Scientist: Which surface of the target does this antibody Fv cover?

Colleague: The target is a 4Fe-4S ferredoxin-type domain-containing protein, and the Fv covers a patch made mostly of loops and helices, mixing hydrophobic and acidic side chains. All structures and outcomes here come from computation rather than measurement.

Scientist: I number each chain sequentially. The target is: MTKIKHFRDKCIGCAYCVEIAPEFWKMNMEDGRCDLVGSARNRSWFELEIFQDEVERNRKVAAICPGKCIRIETK

The starting VH and VL are: VH: QVQLVQSGAEVKKPGASVKVSCKAFGYTFTDDPIHWVRQAPGQGLEWVGWIIPIFDLKRYAQKFQGRVTMTRDTSISTAYMELSRLRSDDTAVYYCARSRLEDFHYFDSWGQGTMVTVSS VL: DIQMTQSPSSVSASVGDRVTIACQASQYISDILNWYQQRPGKAPQLLIYKASTLQSGVPSRFSGSGSGTDFTLTINSLQPEDFATYYCQQLFVSLWTFGGGTKLEIK

Here is the predicted structure of the unmutated complex.
Amino acid sequence: MTKIKHFRDKCIGCAYCVEIAPEFWKMNMEDGRCDLVGSARNRSWFELEIFQDEVERNRKVAAICPGKCIRIETK
Amino acid sequence: QVQLVQSGAEVKKPGASVKVSCKAFGYTFTDDPIHWVRQAPGQGLEWVGWIIPIFDLKRYAQKFQGRVTMTRDTSISTAYMELSRLRSDDTAVYYCARSRLEDFHYFDSWGQGTMVTVSS
Amino acid sequence: DIQMTQSPSSVSASVGDRVTIACQASQYISDILNWYQQRPGKAPQLLIYKASTLQSGVPSRFSGSGSGTDFTLTINSLQPEDFATYYCQQLFVSLWTFGGGTKLEIK
């Protein structure tokens, strides 16, 4: 089971996430940060379970994120 | 010291294409976005797009979508911007500019500019 | 698109004067606004980022303020090297736009 975790408060609004994985990430016009679409909030983290074929592109998002606010966790 | 060195001035006819180069020195080319910005004579600055060399990831301003192609050659630390189907109102100085990946919100280094003149 | 309205388009001032330049965004952009200086024939140079943070090496006579939609650049005690064109730039939600510029001329 693989999960994306997004510490949204550290997002700096670069939008690289949207360019790599637009199905998962959208920019929020109210505060200029990105949202993880379909995620559930757990305190300061936004979490989404993903399928194995979705892992690669979201690892690229996590790697390029300037705020280092995106983690990919596998159980 | 970070330095961006651009190719020389170009004179083109309408309908042609131009390819401007931007060679990077003094930093790790692959990691940082290169932006392209143009300035028509006597006019303000206009953003054209960006490329992140490591993933060949790019985004173009809507105005240029379909006419601009941004590429790079990581072996020689060089970014390129190609603009096709040139018109007289594409006459401008074209700048490349770097932002650091961690400081993507501003351009901390600029090339010297490349004058592109489009005339009949 | 987010439009940036910069005013005035030009201003004449003397060495030692205080000058204030404004930028207004067509919608909320938080503090994601930068100021650049461009001397004739040269590439632009960063002065201020995130509305109010001075870039390293920029003289303290430059200051920026604002958040949301209304932003200002202030130059206290103008020096001869400050006669240039000034641009604001916003990057909110990766919508990259520049203001139209303010040309600062010697009186």
């Amino acid at each position: 089971m693989t999960k994306i975790k997004h510490f949204r408060d550290k997002c700096i609004g670069c939008a690289y996430c949207v360019e790599i994985a637009p199905e998962f990430w959208k920019m929020n016009m109210e505060d200029g940060r990105c949202d993880l679409v379909g995620s559930a909030r757990n305190r300061s983290w936004f979490e989404l379970e993903i399928f194995q074929d979705e892992v690669e592109r979201n690892r690229k998002v996590a790697a390029i994120c300037p705020g280092k606010c995106i983690r990919i966790e596998t159980k | 010291q970070v330095q961006l060195v651009q190719s020389g001035a170009e004179v083109k006819k309408p309908g042609a294409s131009v390819k401007v180069s931007c060679k990077a020195f003094g930093y790790t080319f692959t990691d940082d976005p290169i932006h392209w910005v143009r300035q028509a004579p006597g006019q303000g600055l206009e953003w054209v797009g960006w490329i992140i060399p490591i993933f060949d990831l790019k985004r173009y301003a809507q105005k240029f979508q379909g006419r601009v192609t941004m590429t790079r050659d990581t072996s020689i630390s060089t970014a390129y911007m190609e603009l096709s189907r040139l018109r007289s109102d594409d006459t401008a100085v074209y700048y490349c500019a770097r932002s650091r990946l961690e400081d993507f919100h501003y351009f901390d280094s600029w090339g010297q500019g490349t004058m592109v003149t489009v005339s009949s | 698109d987010i439009q940036m309205t910069q005013s005035p388009s030009s201003v004449s001032a003397s060495v030692g004067d205080r000058v204030t330049i404004a930028c207004q965004a067509s919608q909320y952009i938080s503090d994601i606004l930068n100021w650049y200086q461009q001397r004739p024939g040269k590439a632009p140079q960063l002065l201020i980022y995130k509305a109010s943070t001075l870039q390293s090496g920029v003289p303290s006579r430059f200051s920026g303020s604002g958040s949301g939609t209304d932003f200002t650049l202030t130059i206290n005690s103008l020096q001869p090297e400050d006669f240039a064109t000034y641009y604001c730039q916003q990057l909110f939600v990766s919508l990259w736009t520049f203001g139209g510029g303010t040309k600062l001329e010697i009186k």

VH Ile52, in CDR-H2, rests against target Tyr16 and Ile64. In the model, does I52L tighten or loosen the complex?

Colleague: It loosens the modelled complex, so the start remains the incumbent. No reliable pose emerges, though leucine's different branching may fit poorly among these neighbours.

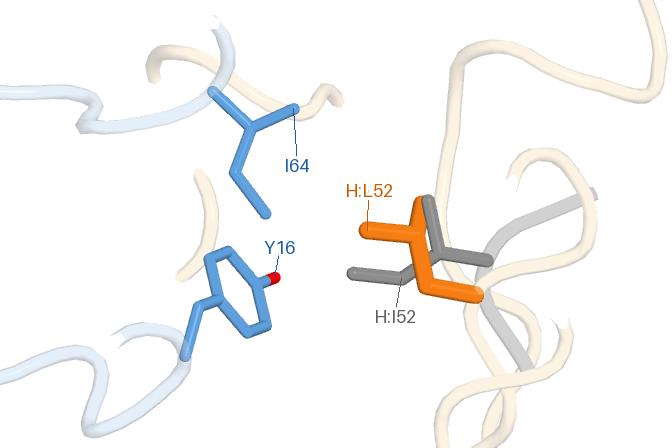
VH I52L beside target Tyr16 and Ile64, with the old side chain gray, the new one orange and target residues blue. Each close-up shows one of several predicted models, with close polar atoms joined by dashes; some don't hold up in repeat predictions, and the text doesn't count them.

Scientist: VH Leu101, in CDR-H3, also touches target Tyr16 and Ile64. True or false: L101H would boost affinity.

Colleague: False; predicted affinity stays about level, and the change is not kept. Histidine hydrogen-bonds to the target's Ile64 backbone and touches Ile64 and Pro66, while VH Leu57 picks up Tyr16. Those gains may just offset losing leucine's packing.

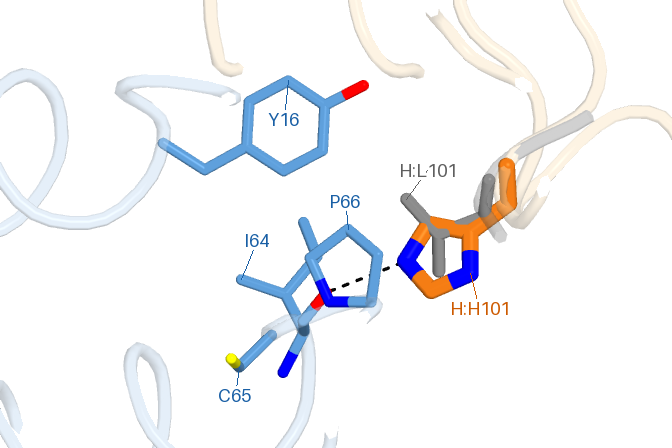
VH L101H with target Tyr16, Ile64 and Pro66.

Scientist: VH Arg59, in CDR-H2, lies against target Glu19 and forms a salt bridge with it. With R59Q, does the binder become less sticky?

Colleague: Yes, far less sticky in the prediction. The mutant cannot be placed with confidence, but neutral glutamine presumably forfeits the charge pairing.

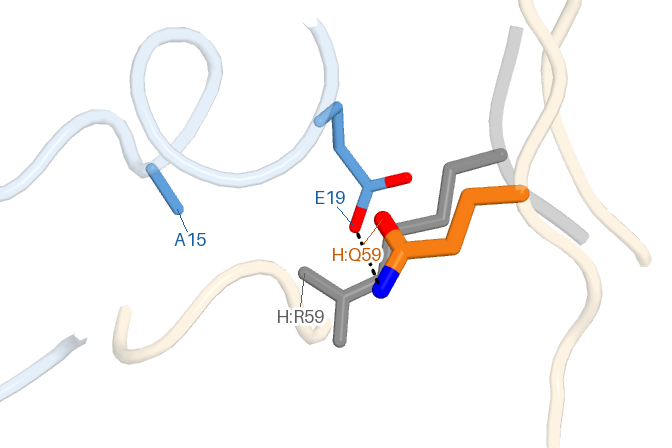
VH R59Q with target Ala15 and Glu19.

Scientist: VL Leu95, in CDR-L3, makes no consistent target contact. Does L95H strengthen or weaken the complex?

Colleague: It greatly weakens the predicted complex, leaving the pose uncertain. Target contacts don't explain this; perhaps leucine supports the loop's shape.

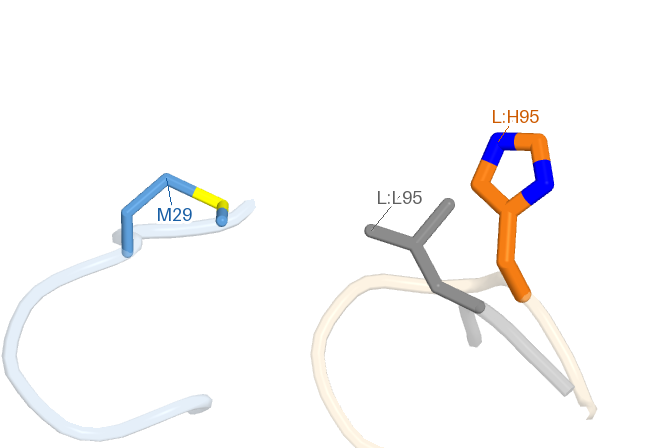
VL L95H overlaid on the incumbent's pose, near target Met29.

Scientist: In the same loop, VL Val93 nestles against target Met27, Met29 and Gly32. Comment on whether V93I favours or disfavours binding.

Colleague: It is predicted to do neither, so valine stays. Isoleucine meets the same residues, and its extra carbon apparently adds little.

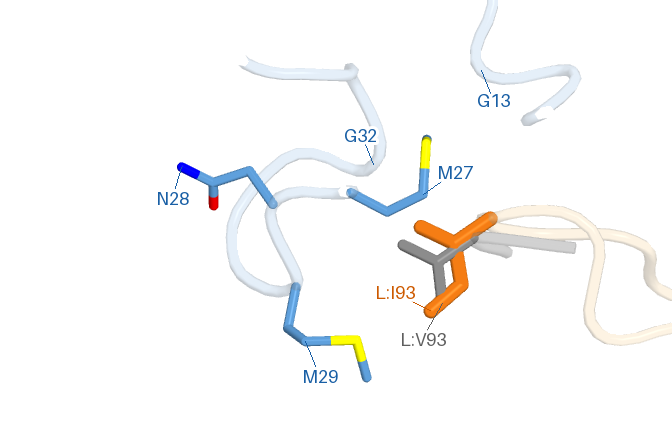
VL V93I with target Met27, Met29 and Gly32.

Scientist: VH His105, in CDR-H3, touches target Ile12 and hydrogen-bonds to its backbone. Does H105R tighten or loosen the complex?

Colleague: Neither; the modelled complex is about as tight, and histidine stays. Arginine finds no lasting target contact, so the contacts don't explain why it is tolerated.

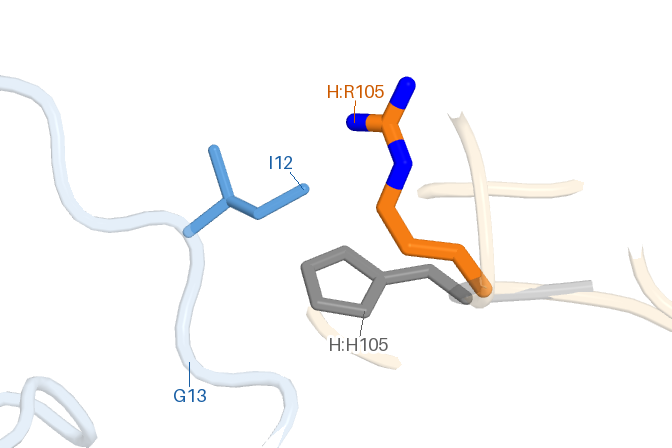
VH H105R with target Ile12 and Gly13.

Scientist: Take VH Ile52, on target Tyr16 and Ile64, together with VL Val93, on target Met27, Met29 and Gly32. True or false: VH I52L/VL V93G would boost affinity.

Colleague: False; computed affinity goes down, with no dependable pose. Glycine removes a packing side chain, but I52L alone also loses ground, so glycine's share is unclear.

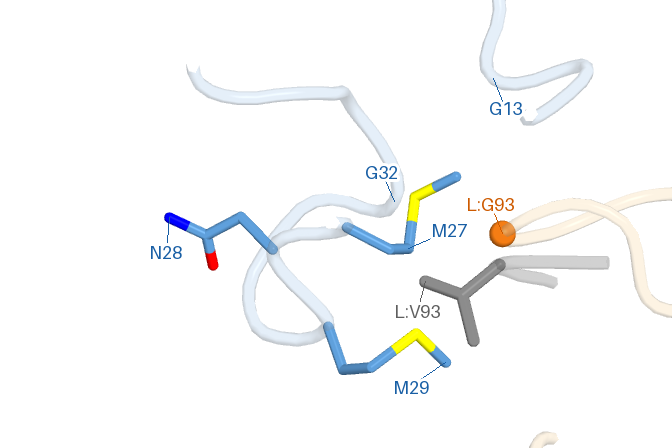
VL V93G with target Met27, Met29 and Gly32.

Scientist: VL Tyr28, in CDR-L1, only grazes target Glu30 and Asp31. Is the Y28A mutant less sticky?

Colleague: Yes, it is predicted to be much less sticky, and its placement is unresolved. Such light contacts hardly account for that. The ring might help organise the neighbouring binder loops.

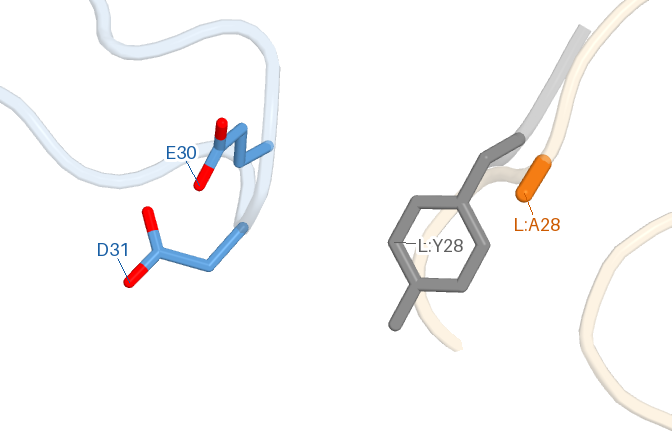
VL Y28A overlaid on the incumbent's pose, near target Glu30 and Asp31.

Scientist: Back to VH Arg59 and its salt bridge with target Glu19. Does R59H strengthen or weaken the complex?

Colleague: It weakens it sharply in the model, which gives no trustworthy pose. Histidine is shorter and mostly uncharged at neutral pH, so it is probably a poor partner for the carboxylate.

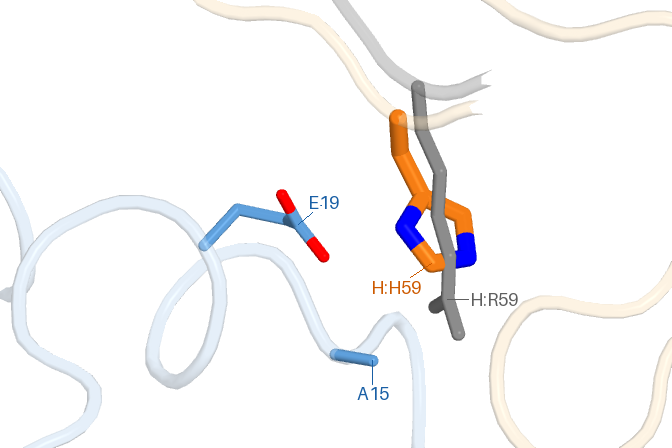
VH R59H with target Ala15 and Glu19.

Scientist: Does VH R59N, replacing that same partner of target Glu19, favour or disfavour binding?

Colleague: It strongly disfavours predicted binding, again without a settled pose. Glutamine, histidine and asparagine can all donate hydrogen bonds, which suggests that arginine's charge, reach or both are what count.

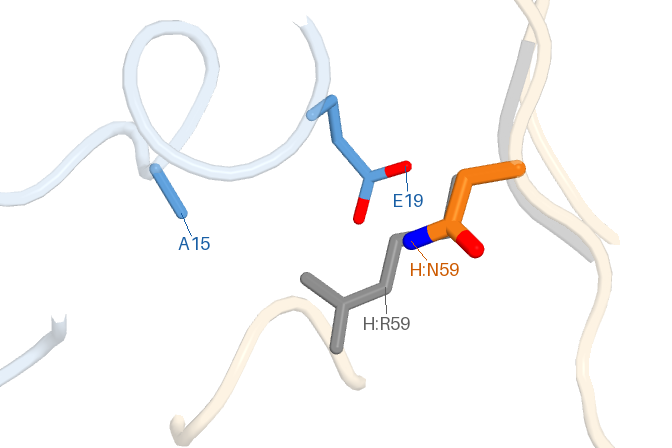
VH R59N overlaid on the incumbent's pose, near target Ala15 and Glu19.

Scientist: VH Trp50, in CDR-H2, presses against target Tyr16 and Glu19. Does W50V tighten or loosen the complex?

Colleague: It loosens the modelled complex greatly. The new contacts are uncertain, but valine is probably too small to fill the space of the broad indole ring.

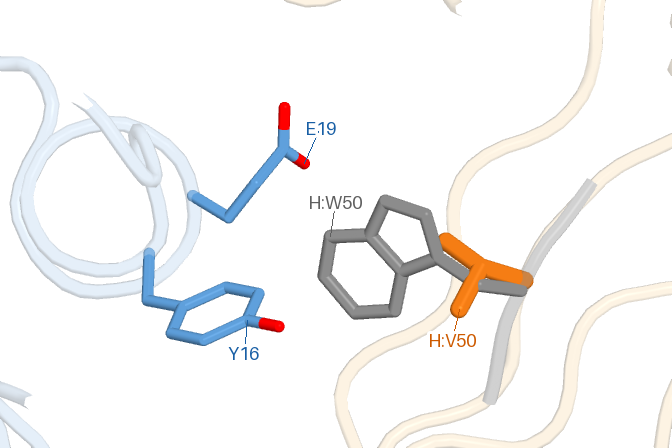
VH W50V overlaid on the incumbent's pose, near target Tyr16 and Glu19.

Scientist: VH Phe55, in CDR-H2, touches target Lys60 and Ile64, while VH Leu101 touches target Tyr16 and Ile64. True or false: F55L/L101H would boost affinity.

Colleague: True, predicted affinity goes up, and this mutant replaces the start as the incumbent. Leu55 keeps target Ile64 but gives up Lys60. His101 again bonds to the Ile64 backbone and touches Ile64 and Pro66. Since L101H alone is level, F55L seems to matter, either by itself or by helping the histidine settle.

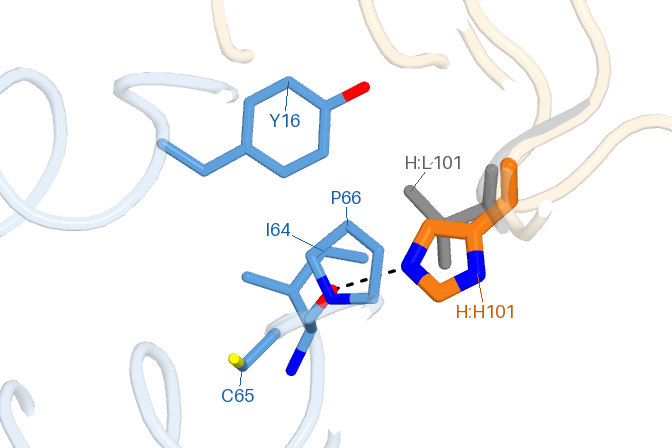
VH L101H with target Tyr16, Ile64 and Pro66.

Scientist: In this incumbent, VH Ile52 touches only target Tyr16. With I52L, does the binder become less sticky?

Colleague: No, it is predicted to become stickier, and the change is carried forward. Leu52 reaches both Tyr16 and Ile64 on the target. The same change hurts the starting design, so the new residues at VH 55 and 101 plausibly leave a space that suits leucine.

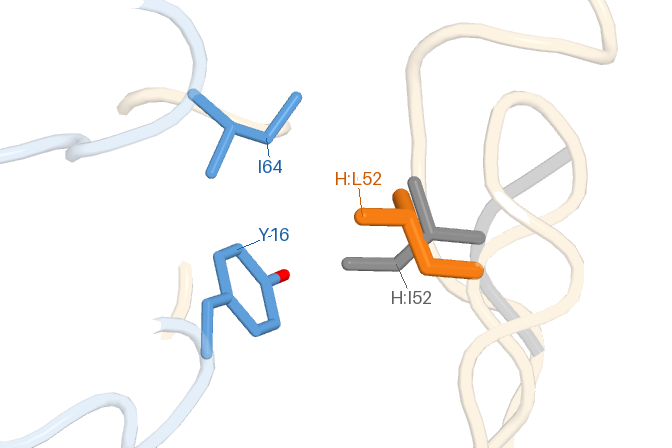
VH I52L with target Tyr16 and Ile64.

Scientist: VH Trp50 now sits against target Tyr16, and VL Phe92, in CDR-L3, covers target Met29, Asp31 and Gly32. Does VH W50V/VL F92L strengthen or weaken the complex?

Colleague: It severely weakens the computed complex, with no convincing pose, so both aromatics stay. Losing tryptophan could be enough, given its earlier effect; F92L cannot be judged separately.

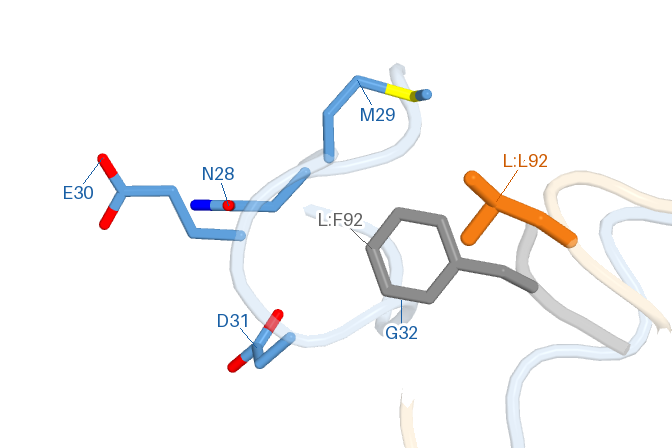
VL F92L with target Met29, Asp31 and Gly32.

Scientist: VL Trp96, in CDR-L3, has no persistent contact with the target. Comment on whether W96G favours or disfavours binding.

Colleague: It strongly favours predicted binding, and this mutant becomes the incumbent. Glycine has no stable target contact either, but VH Trp50 regains its contact with target Glu19. The effect looks indirect: removing bulk may let nearby binder residues sit better.

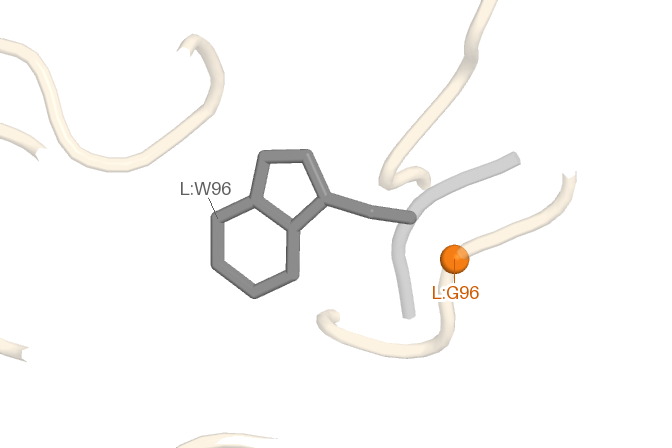
VL W96G, with no target residue close enough to be drawn.

Scientist: Nearby, VL Ser94 touches target Cys14 and hydrogen-bonds to its backbone. Does S94M tighten or loosen the complex?

Colleague: It loosens the modelled complex, so serine stays. Methionine touches target Met27 instead, the backbone bond disappears, and VL Phe92 loses target Met29. The longer side chain probably disturbs a close fit.

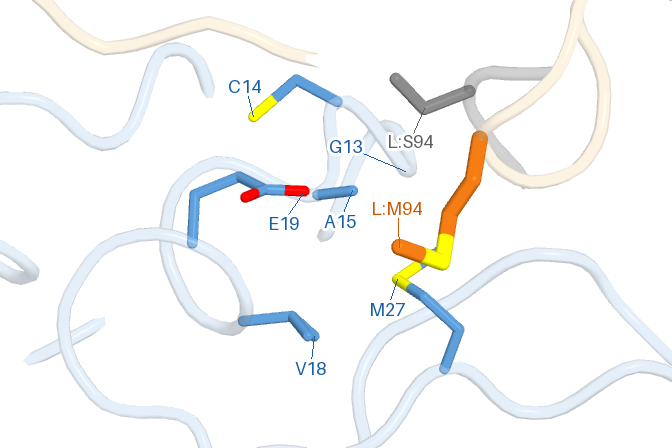
VL S94M with target Cys14 and Met27 and their neighbours.

Scientist: Which design is best overall?

Colleague: The one carrying VH I52L/F55L/L101H and VL W96G, which is predicted to bind far better than the start and has a confidently modelled interface. Its sequence is: VH: QVQLVQSGAEVKKPGASVKVSCKAFGYTFTDDPIHWVRQAPGQGLEWVGWILPILDLKRYAQKFQGRVTMTRDTSISTAYMELSRLRSDDTAVYYCARSRHEDFHYFDSWGQGTMVTVSS VL: DIQMTQSPSSVSASVGDRVTIACQASQYISDILNWYQQRPGKAPQLLIYKASTLQSGVPSRFSGSGSGTDFTLTINSLQPEDFATYYCQQLFVSLGTFGGGTKLEIK

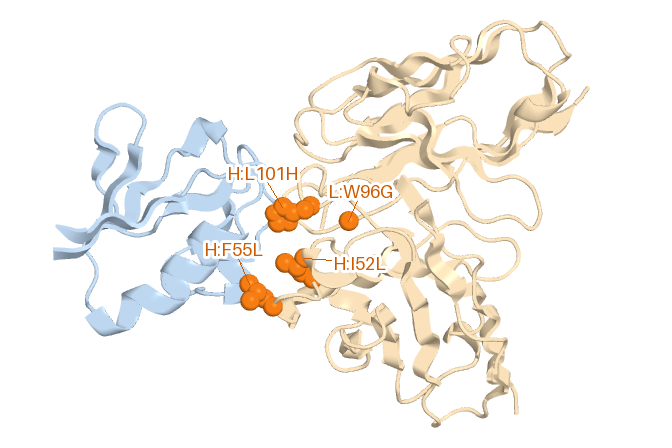
The whole final complex, with the target pale blue, the binder pale orange and side chains that differ from the start as orange spheres.

Scientist: So what does this target want from a binder?

Colleague: The predictions favour hydrophobic cover over target Tyr16, Ile20 and Ile64, shared among VH Trp50, Phe104 and leucines at 52, 55 and 57. Target Glu19 calls for the long, positive VH Arg59. VL Phe92 and Val93 cover the patch around target Met29, with isoleucine tolerated at 93.

Polar side chains meet the target's backbone: VH His101 at Ile64, the small VL Ser94 at Cys14, and VH His105 at Ile12, although arginine does about as well at 105. Away from firm contacts, the predictions favour keeping VL Tyr28 and Leu95, and choosing glycine over tryptophan at VL 96.

They argue against shrinking VH Trp50, putting shorter neutral residues at VH 59 or placing methionine at VL 94. They also favour choosing VH 52, 55 and 101 together, since leucine at 52 helps alongside Leu55 and His101 but hurts alongside Phe55 and Leu101.